Student: The target is nucleoid-associated protein H7X95_02860 from Myxococcia.

Target sequence: MEDPGDSRSLRDLVQTAQRIQSEVARIKDELSSKTAEGESGGGLVRCVVSGTGEVLEVCIDPTFPTFGPLENTANRKMLEDLIVGAVNVALARAQELAKQEISQVTGGLPMPPGMFGA

Starting minibinder: QRLSRRDRARFSSALLGFAVYILRERAREKDFPEAYEEFRAIFREALRRGRRSPEDIVIDAIREVFRRFGVEEISERELRRALRRYLRRWRRRQ

A model of the two together, with the target as the first chain:
């Protein structure tokens, strides 16, 4: 047995969800051409990622290693830590960019679970 | 507040970058590799225990390393201010 108000409400909900999914897919395509940057160690390592989270570039400042050769394990671990830090900052900024773009399409409503992968 | 596992990992890696930044400015160049290694050990062990905020841990670990290596002590207040300034560059303002 179908309530007229219930049928109309369900159809409106489905149409809205389908429109939002379509706009999110479009935004994901646009985000792949945008970038976000991260740095670590006060600029010793920089990283560029796409708006969708692909790592595009890692740059190590030419003054590294000012503290000795990479054969020294402590210096090598430090560089590895700086790279991880720069990448993680860049990824966090890309995630914020994506959240902001998607929020504008949803009118501020939360993203459905799993739609953008996080 | 509790951060997700991913957000905690990202924040912790940013704090390692701060430690490199501060040690590079304050520690003697010849001591820096050992000072960083000591800092890293203290920081990771305290994080593994999980009872303190990562910000408190990094501050305490840096100050302990400074004490061990004879670096001129920086007040906790000054170090926290430097950390906050560093972290603003880590995140953009809305």
């Amino acid at each position: 047995m179908e309530d007229p108000g219930d049928s109309r409400s369900l159809r409106d909900l489905v149409q809205t969800a389908q429109r939002i999914q379509s706009e999110v897919a479009r935004i994901k395509d646009e985000l792949s051409s945008k970038t976000a940057e991260g740095e670590s160690g006060g600029g010793l390592v920089r990283c560029v990622v796409s708006g969708t989270g692909e790592v595009l570039e890692v740059c190590i400042d030419p003054t590294f290693p000012t503290f000795g050769p990479l054969e020294n394990t402590a210096n090598r671990k430090m560089l590895e830590d700086l790279i991880v830090g720069a990448v993680n900052v860049a990824l966090a900024r890309a995630q914020e960019l994506a959240k902001q773009e998607i929020s504008q399409v949803t009118g501020g409503l939360p993203m459905p679970p799993g739609m953008f992968g996080a | 507040q509790r951060l997700s596992r991913r957000d905690r990992a990202r924040f912790s890696s940013a704090l390692l970058g701060f430690a490199v930044y501060i040690l590079r400015e304050r520690a003697r160049e010849k001591d820096f590799p050992e000072a960083y290694e000591e800092f890293r050990a203290i920081f990771r062990e305290a994080l593994r225990r999980g009872r303190r905020s990562p910000e408190d841990i990094v501050i305490d670990a840096i100050r302990e390393v400074f004490r061990r290596f004879g670096v001129e002590e920086i007040s906790e207040r000054e170090l926290r201010r430097a950390l906050r300034r560093y972290l603003r560059r880590w995140r953009r303002r809305q």

Tutor: Every structure and binding outcome discussed here comes from computation, not from experiment.

Student: The binder's R10 lies against the target's N88 and L91 and hydrogen-bonds to its Q95, while V20 rests on target M78 and L82. Briefly, what does R10M/V20A do to binding?

Tutor: It is predicted to impair it, so the starting design remains the incumbent. No reliable bound arrangement emerges. Methionine lacks arginine's hydrogen-bonding tip and alanine covers less hydrophobic surface than valine, so either mutation could be responsible.

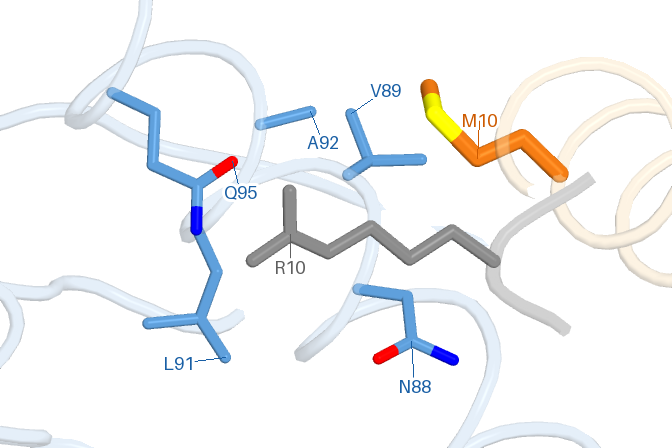
R10M is shown near target N88, L91 and Q95, with the old side chain gray, the new one orange and target residues blue. These views use one predicted model apiece and draw its polar contacts as dashes; some don't hold up in repeat predictions, and the text doesn't count them.

Student: Binder F11 has no consistent target contact, and E29 only grazes target T66. Could F11L/E29P give a tighter hold?

Tutor: Yes, the modelled hold is tighter, and this mutant becomes the incumbent. Neither new residue keeps a target contact, though binder R6 gains a hydrogen bond to target Q95. The benefit may be indirect, perhaps through proline shaping the start of helix 2.

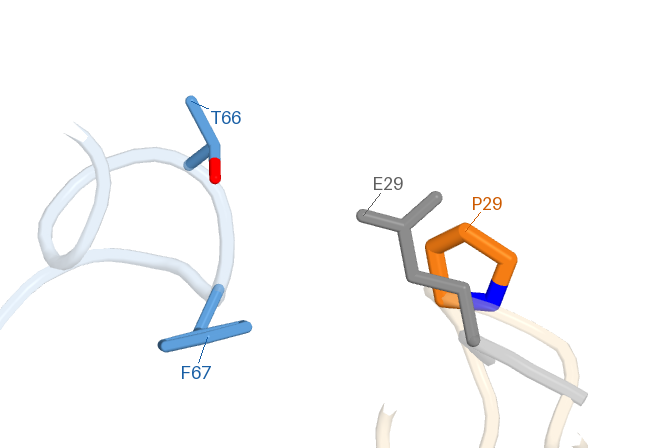
E29P is shown with target T66 and F67.

Student: Binder R10 now meets target N88 and A92, S13 hydrogen-bonds to that N88, and Y86 to the target's G41 backbone. If we make R10Y/S13N/Y86E, do we lose affinity?

Tutor: Yes, predicted affinity falls sharply, and the incumbent stays. The binder cannot be placed with confidence. Altered shapes may fit poorly around N88, and glutamate cannot replace tyrosine as a hydrogen-bond donor.

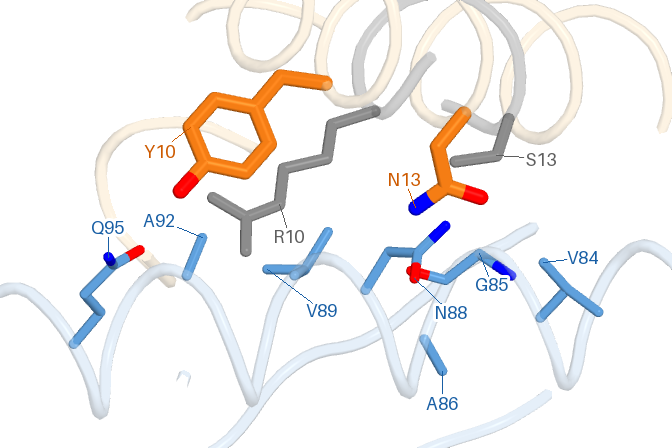
R10Y/S13N is overlaid on the earlier design's pose beside target G85, N88, A92 and Q95.

Student: Binder E37, in helix 2, touches target A74 and forms a salt bridge with its K77. W90, in helix 4, leans on target V89. Is E37M/W90L likely to gain or lose affinity?

Tutor: It is predicted to gain a great deal and becomes the incumbent. M37 lies against A74 and K77, while L90 meets V89 and target E39. The binder's P33 and R89 lose contacts with target N75 and R93, respectively. The new aliphatic side chains may fit these surfaces better, but their contributions are not separated.

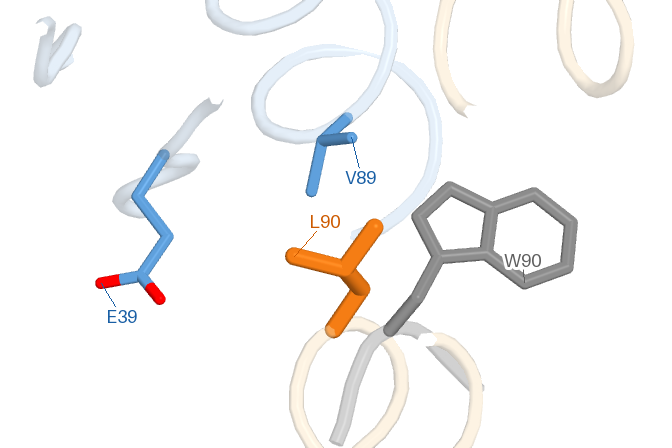
W90L is shown with target E39 and V89.

Student: Binder L16 rests against target D81, and R92 has a backbone hydrogen bond to target R93. Is L16Y/R92H a worse binder than the incumbent?

Tutor: No, it is expected to bind about the same, so the incumbent stays. Y16 still rests against D81, H92 only brushes target R93, and binder R40 picks up target K77. Position 16 appears to have room for a ring.

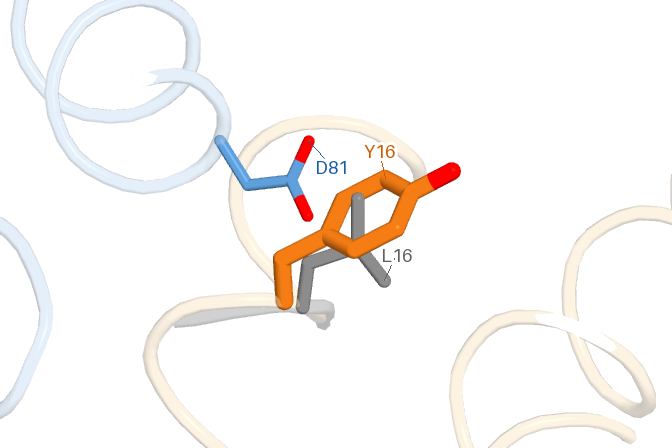
L16Y is shown with target D81.

Student: Binder Y36 sits against target M78 and hydrogen-bonds to its D81, while R89 forms a salt bridge with target E39. Would Y36N/R89K count as affinity maturation?

Tutor: No, it severely erodes predicted affinity and is dropped. No dependable complex emerges. Asparagine is probably too short to span M78 and D81 as tyrosine does, although the lysine could also contribute despite keeping the charge.

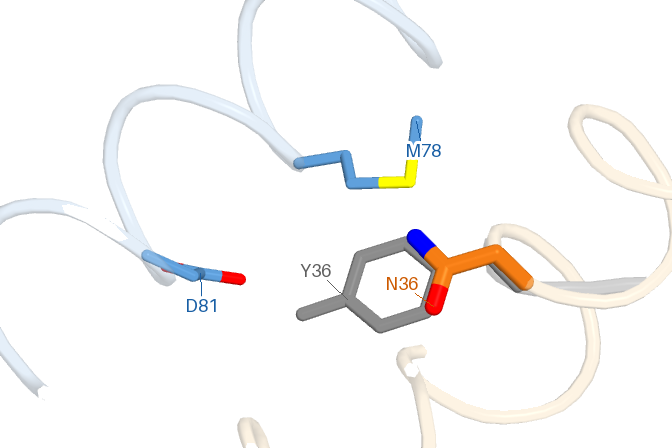
Y36N is shown with target M78 and D81.

Student: Binder R10 contacts target A92 and Q95, S13 hydrogen-bonds to target N88, and P33 skims target F67, A74 and N75. Briefly, how does R10L/S13G/P33I affect binding?

Tutor: It greatly impairs computed binding, so the incumbent stands. L10 meets target N88, V89 and A92, G13 grazes target G85, and I33 meets target A74, N75 and M78. This packing apparently cannot offset the lost hydrogen bonds to Q95 and N88, and glycine may also loosen helix 1.

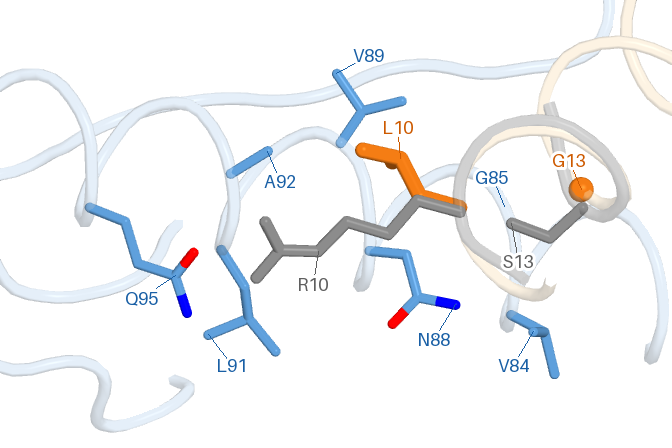
R10L/S13G is shown with target G85, N88, V89, A92 and Q95.

Student: Binder R40 forms a salt bridge with target D81 but sits near the target's positive K77. R92 has its backbone bond to target R93. Could R40K/R92L tighten the hold?

Tutor: No, the predicted hold stays similar, and the incumbent remains. K40 preserves the salt bridge, while L92 lightly touches target V89 and A92. Either positive side chain seems adequate opposite D81.

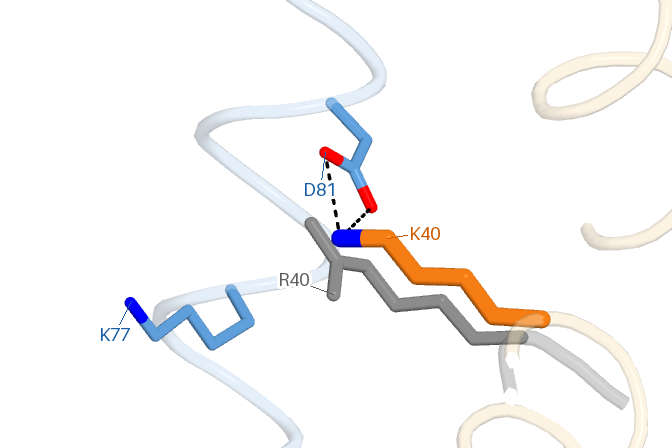
R40K is shown with target K77 and D81.

Student: The binder's R40 and R89 pair with target D81 and E39, respectively. If we make R40I/R89Y, do we lose affinity?

Tutor: Yes, modelled affinity drops steeply, and the mutant is discarded. Its placement is uncertain, but neither new side chain can form a salt bridge. Losing charge pairing at one or both sites is a plausible cause.

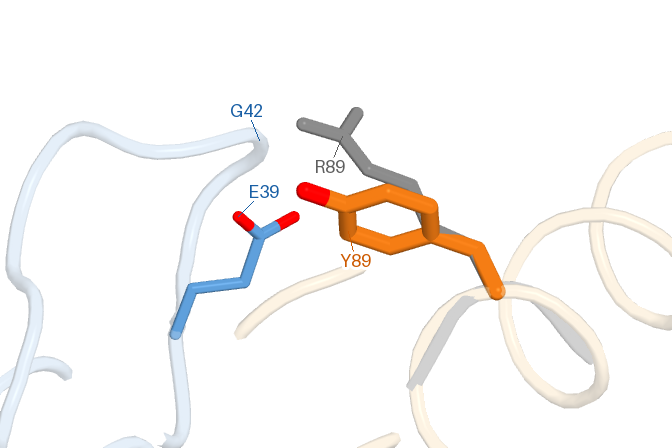
R89Y is overlaid on the earlier design's pose beside target E39 and G42.

Student: Binder K30, I57 and R77, in helices 2, 3 and 4, have no lasting target contacts. Is K30G/I57A/R77E likely to gain or lose affinity?

Tutor: Likely neither; predicted affinity holds, and so does the incumbent. The replacements also stay off the target. Binder R10 picks up target L91 and S13 picks up target V84, without evident benefit.

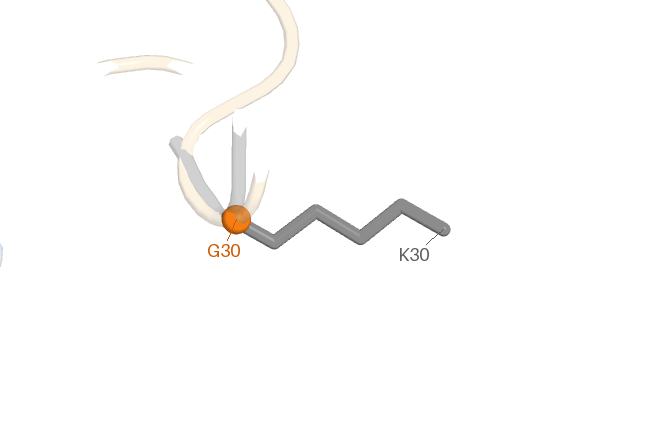
K30G is shown with no target residue close enough to draw.

Student: Binder M37 lies against target A74 and K77, and the binder's R93 brushes the target's R93 and Q100. Does M37K/R93H bind worse than the incumbent?

Tutor: No, computed binding is about the same, and the incumbent is kept. K37 only grazes A74, and H93 keeps the same faint contacts. Binder P33 and R89 regain their contacts with target N75 and R93. Methionine's packing at 37 thus seems dispensable.

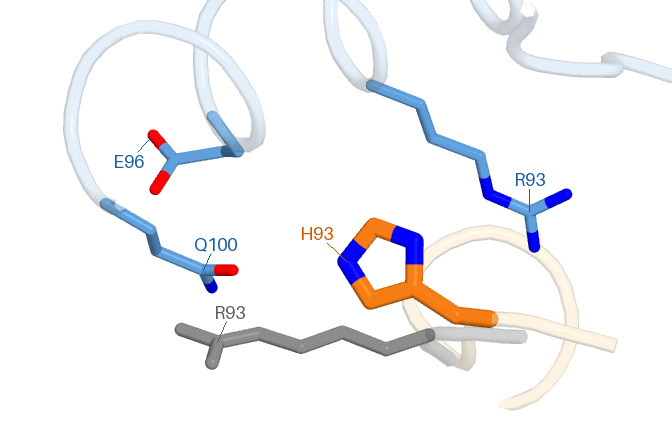
Binder R93H is shown with target R93, E96 and Q100.

Student: Binder R6 sits near the like-charged target K99, F32 rests on target F67 and M78, and V58 has no regular target contact. Would R6Q/F32V/V58A be affinity-maturing?

Tutor: Yes, predicted affinity matures, making this the incumbent. Q6 brushes target Q95, V32 retains F67 and M78, and A58 stays off the target. Binder P33 settles onto target F67 and A74, while R24 shifts its hydrogen bond from target T63 to the G41 backbone. Less charge repulsion or closer seating of helix 2 could explain it, but no mutation is isolated.

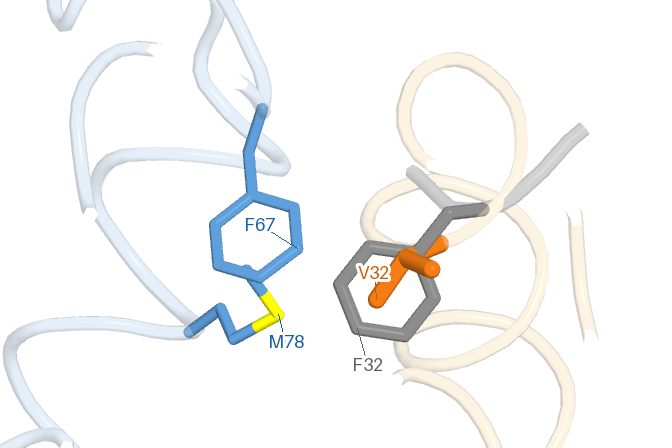
F32V is shown with target F67 and M78.

Student: Binder A27, in a loop, has no persistent target contact, and R91 just reaches target R93. Briefly, what does A27F/R91G do to binding?

Tutor: Essentially nothing in the prediction, so the incumbent stays. F27 finds no partner and G91 still grazes target R93. Binder P29 gains target T66, while R92 loses its backbone bond. Both mutated side chains look peripheral.

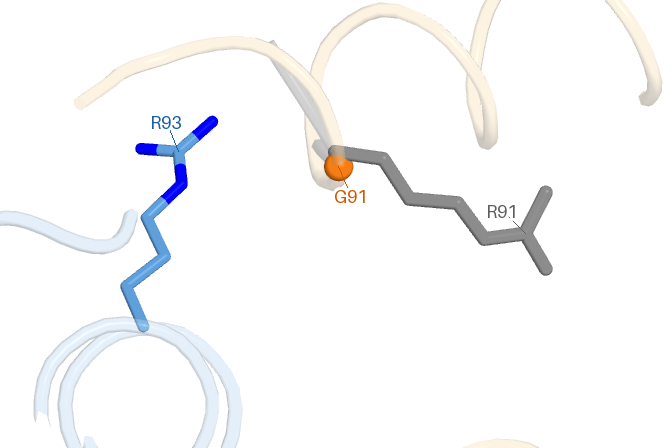
R91G is shown with target R93.

Student: In helix 1, binder G17 skims target S40, G41 and L82, and Y21 covers target G41 and G42. R24 bonds to that G41 backbone and lies against target L44 and F67. Could G17L/Y21M/R24W give a tighter hold?

Tutor: No, the expected hold is far looser, and the incumbent remains. No trustworthy pose emerges. Leucine may crowd the target's glycine loop, methionine gives up a flat ring against it, and tryptophan may not reproduce arginine's hydrogen bond.

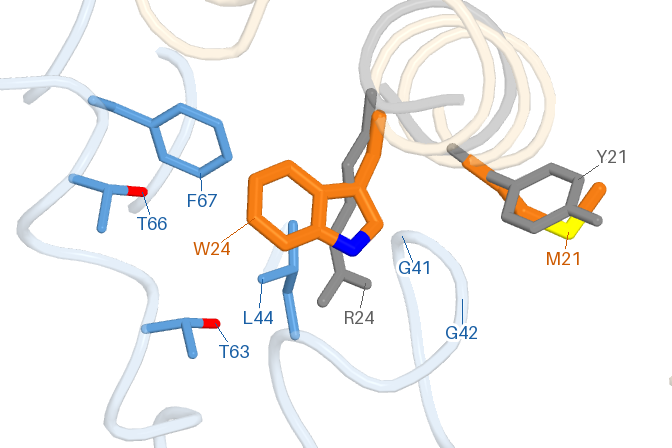
Y21M/R24W is shown with target G41, G42, L44 and F67.

Student: Binder R28, K30 and A82 lack stable target contacts. If we make R28E/K30G/A82K, do we lose affinity?

Tutor: No, predicted affinity is kept, though the incumbent is not displaced. The new residues do not engage the target either. Changes elsewhere may balance out: for example, binder R24 gains a hydrogen bond to the target's G42 backbone while L90 leaves target E39.

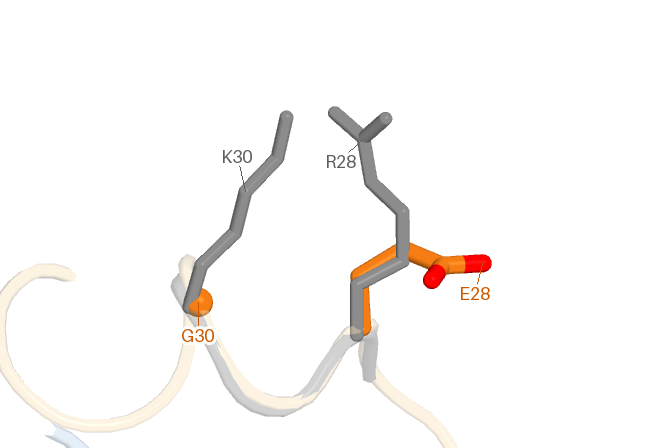
R28E/K30G is shown with no target residue near enough to draw.

Student: Binder E38, in helix 2, and R52, in a loop, have no regular target partners. Should E38V/R52L gain or lose affinity?

Tutor: Probably neither; computed affinity holds and the incumbent stays. The contacts are unchanged, so the added hydrophobic surface presumably has nothing on the target to cover.

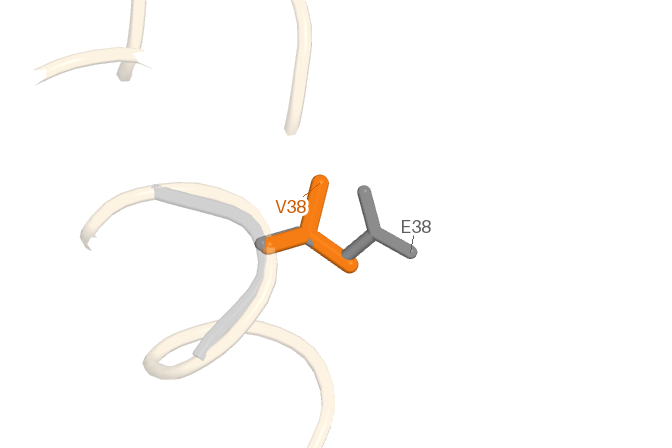
E38V is shown with no target residue within drawing range.

Student: Binder Q6 grazes target Q95, and S13 hydrogen-bonds to target N88. L90 meets target E39 and V89, with a backbone bond to target R93. Is Q6R/S13K/L90F a worse binder than the incumbent?

Tutor: Yes, it is predicted to bind worse and is not kept. R6 hydrogen-bonds to Q95, but K13 loses N88, and F90 loses E39 while keeping its other partners. Binder L16 and R92 also lose their contacts with target D81 and R93. Losing serine's hydrogen bond is a plausible cause, though the other mutations may contribute.

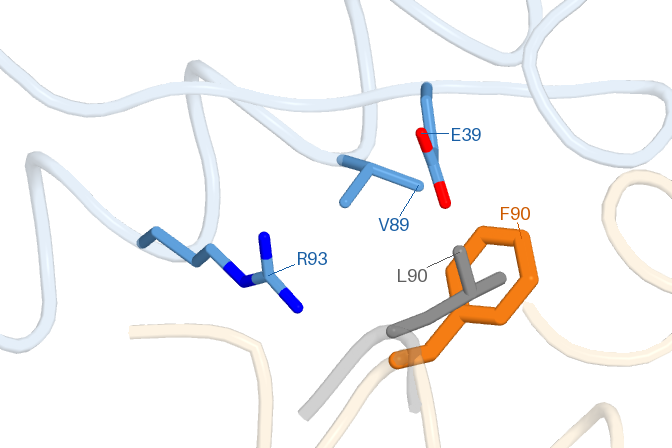
L90F is shown with target E39, V89 and R93.

Student: Which design comes out best overall?

Tutor: The one carrying R6Q/F11L/E29P/F32V/E37M/V58A/W90L. It has a confidently modelled interface and is predicted to bind far better than the start.

Final sequence: QRLSRQDRARLSSALLGFAVYILRERARPKDVPEAYMEFRAIFREALRRGRRSPEDIAIDAIREVFRRFGVEEISERELRRALRRYLRRLRRRQ

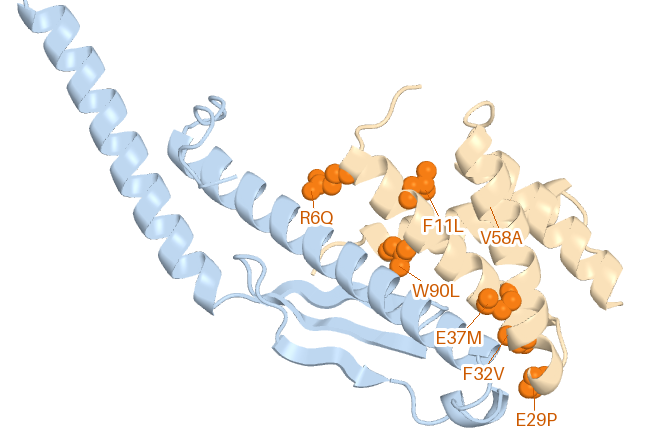
The final complex is shown with the target pale blue, the binder pale orange and side chains that differ from the start as orange spheres.

Student: What does this target want from a binder?

Tutor: In binder helix 1, the predictions favor hydrogen-bonding R10 and small, polar S13 opposite target Q95 and N88, and hydrophobic V20 against target M78 and L82. They also favor keeping tiny G17, aromatic Y21 and long, hydrogen-bonding R24 around the target's glycine loop.

In helix 2, they favor Y36 and a positive residue at 40, arginine or lysine, facing target D81, with compact V32 and P33 against target F67. Position 37 accepts methionine or lysine. In helix 4, they favor Y86 bonding to target G41, R89 near target E39 and R93, and leucine rather than an aromatic ring at 90 against target V89.

Because the mutations come in groups, these preferences are inferences. The predictions argue against trading the hydrogen bonds and salt bridges for hydrophobic bulk, shortening Y36, or crowding the glycine loop. They favor keeping those polar contacts while adjusting the fit of the hydrophobic side chains beside them.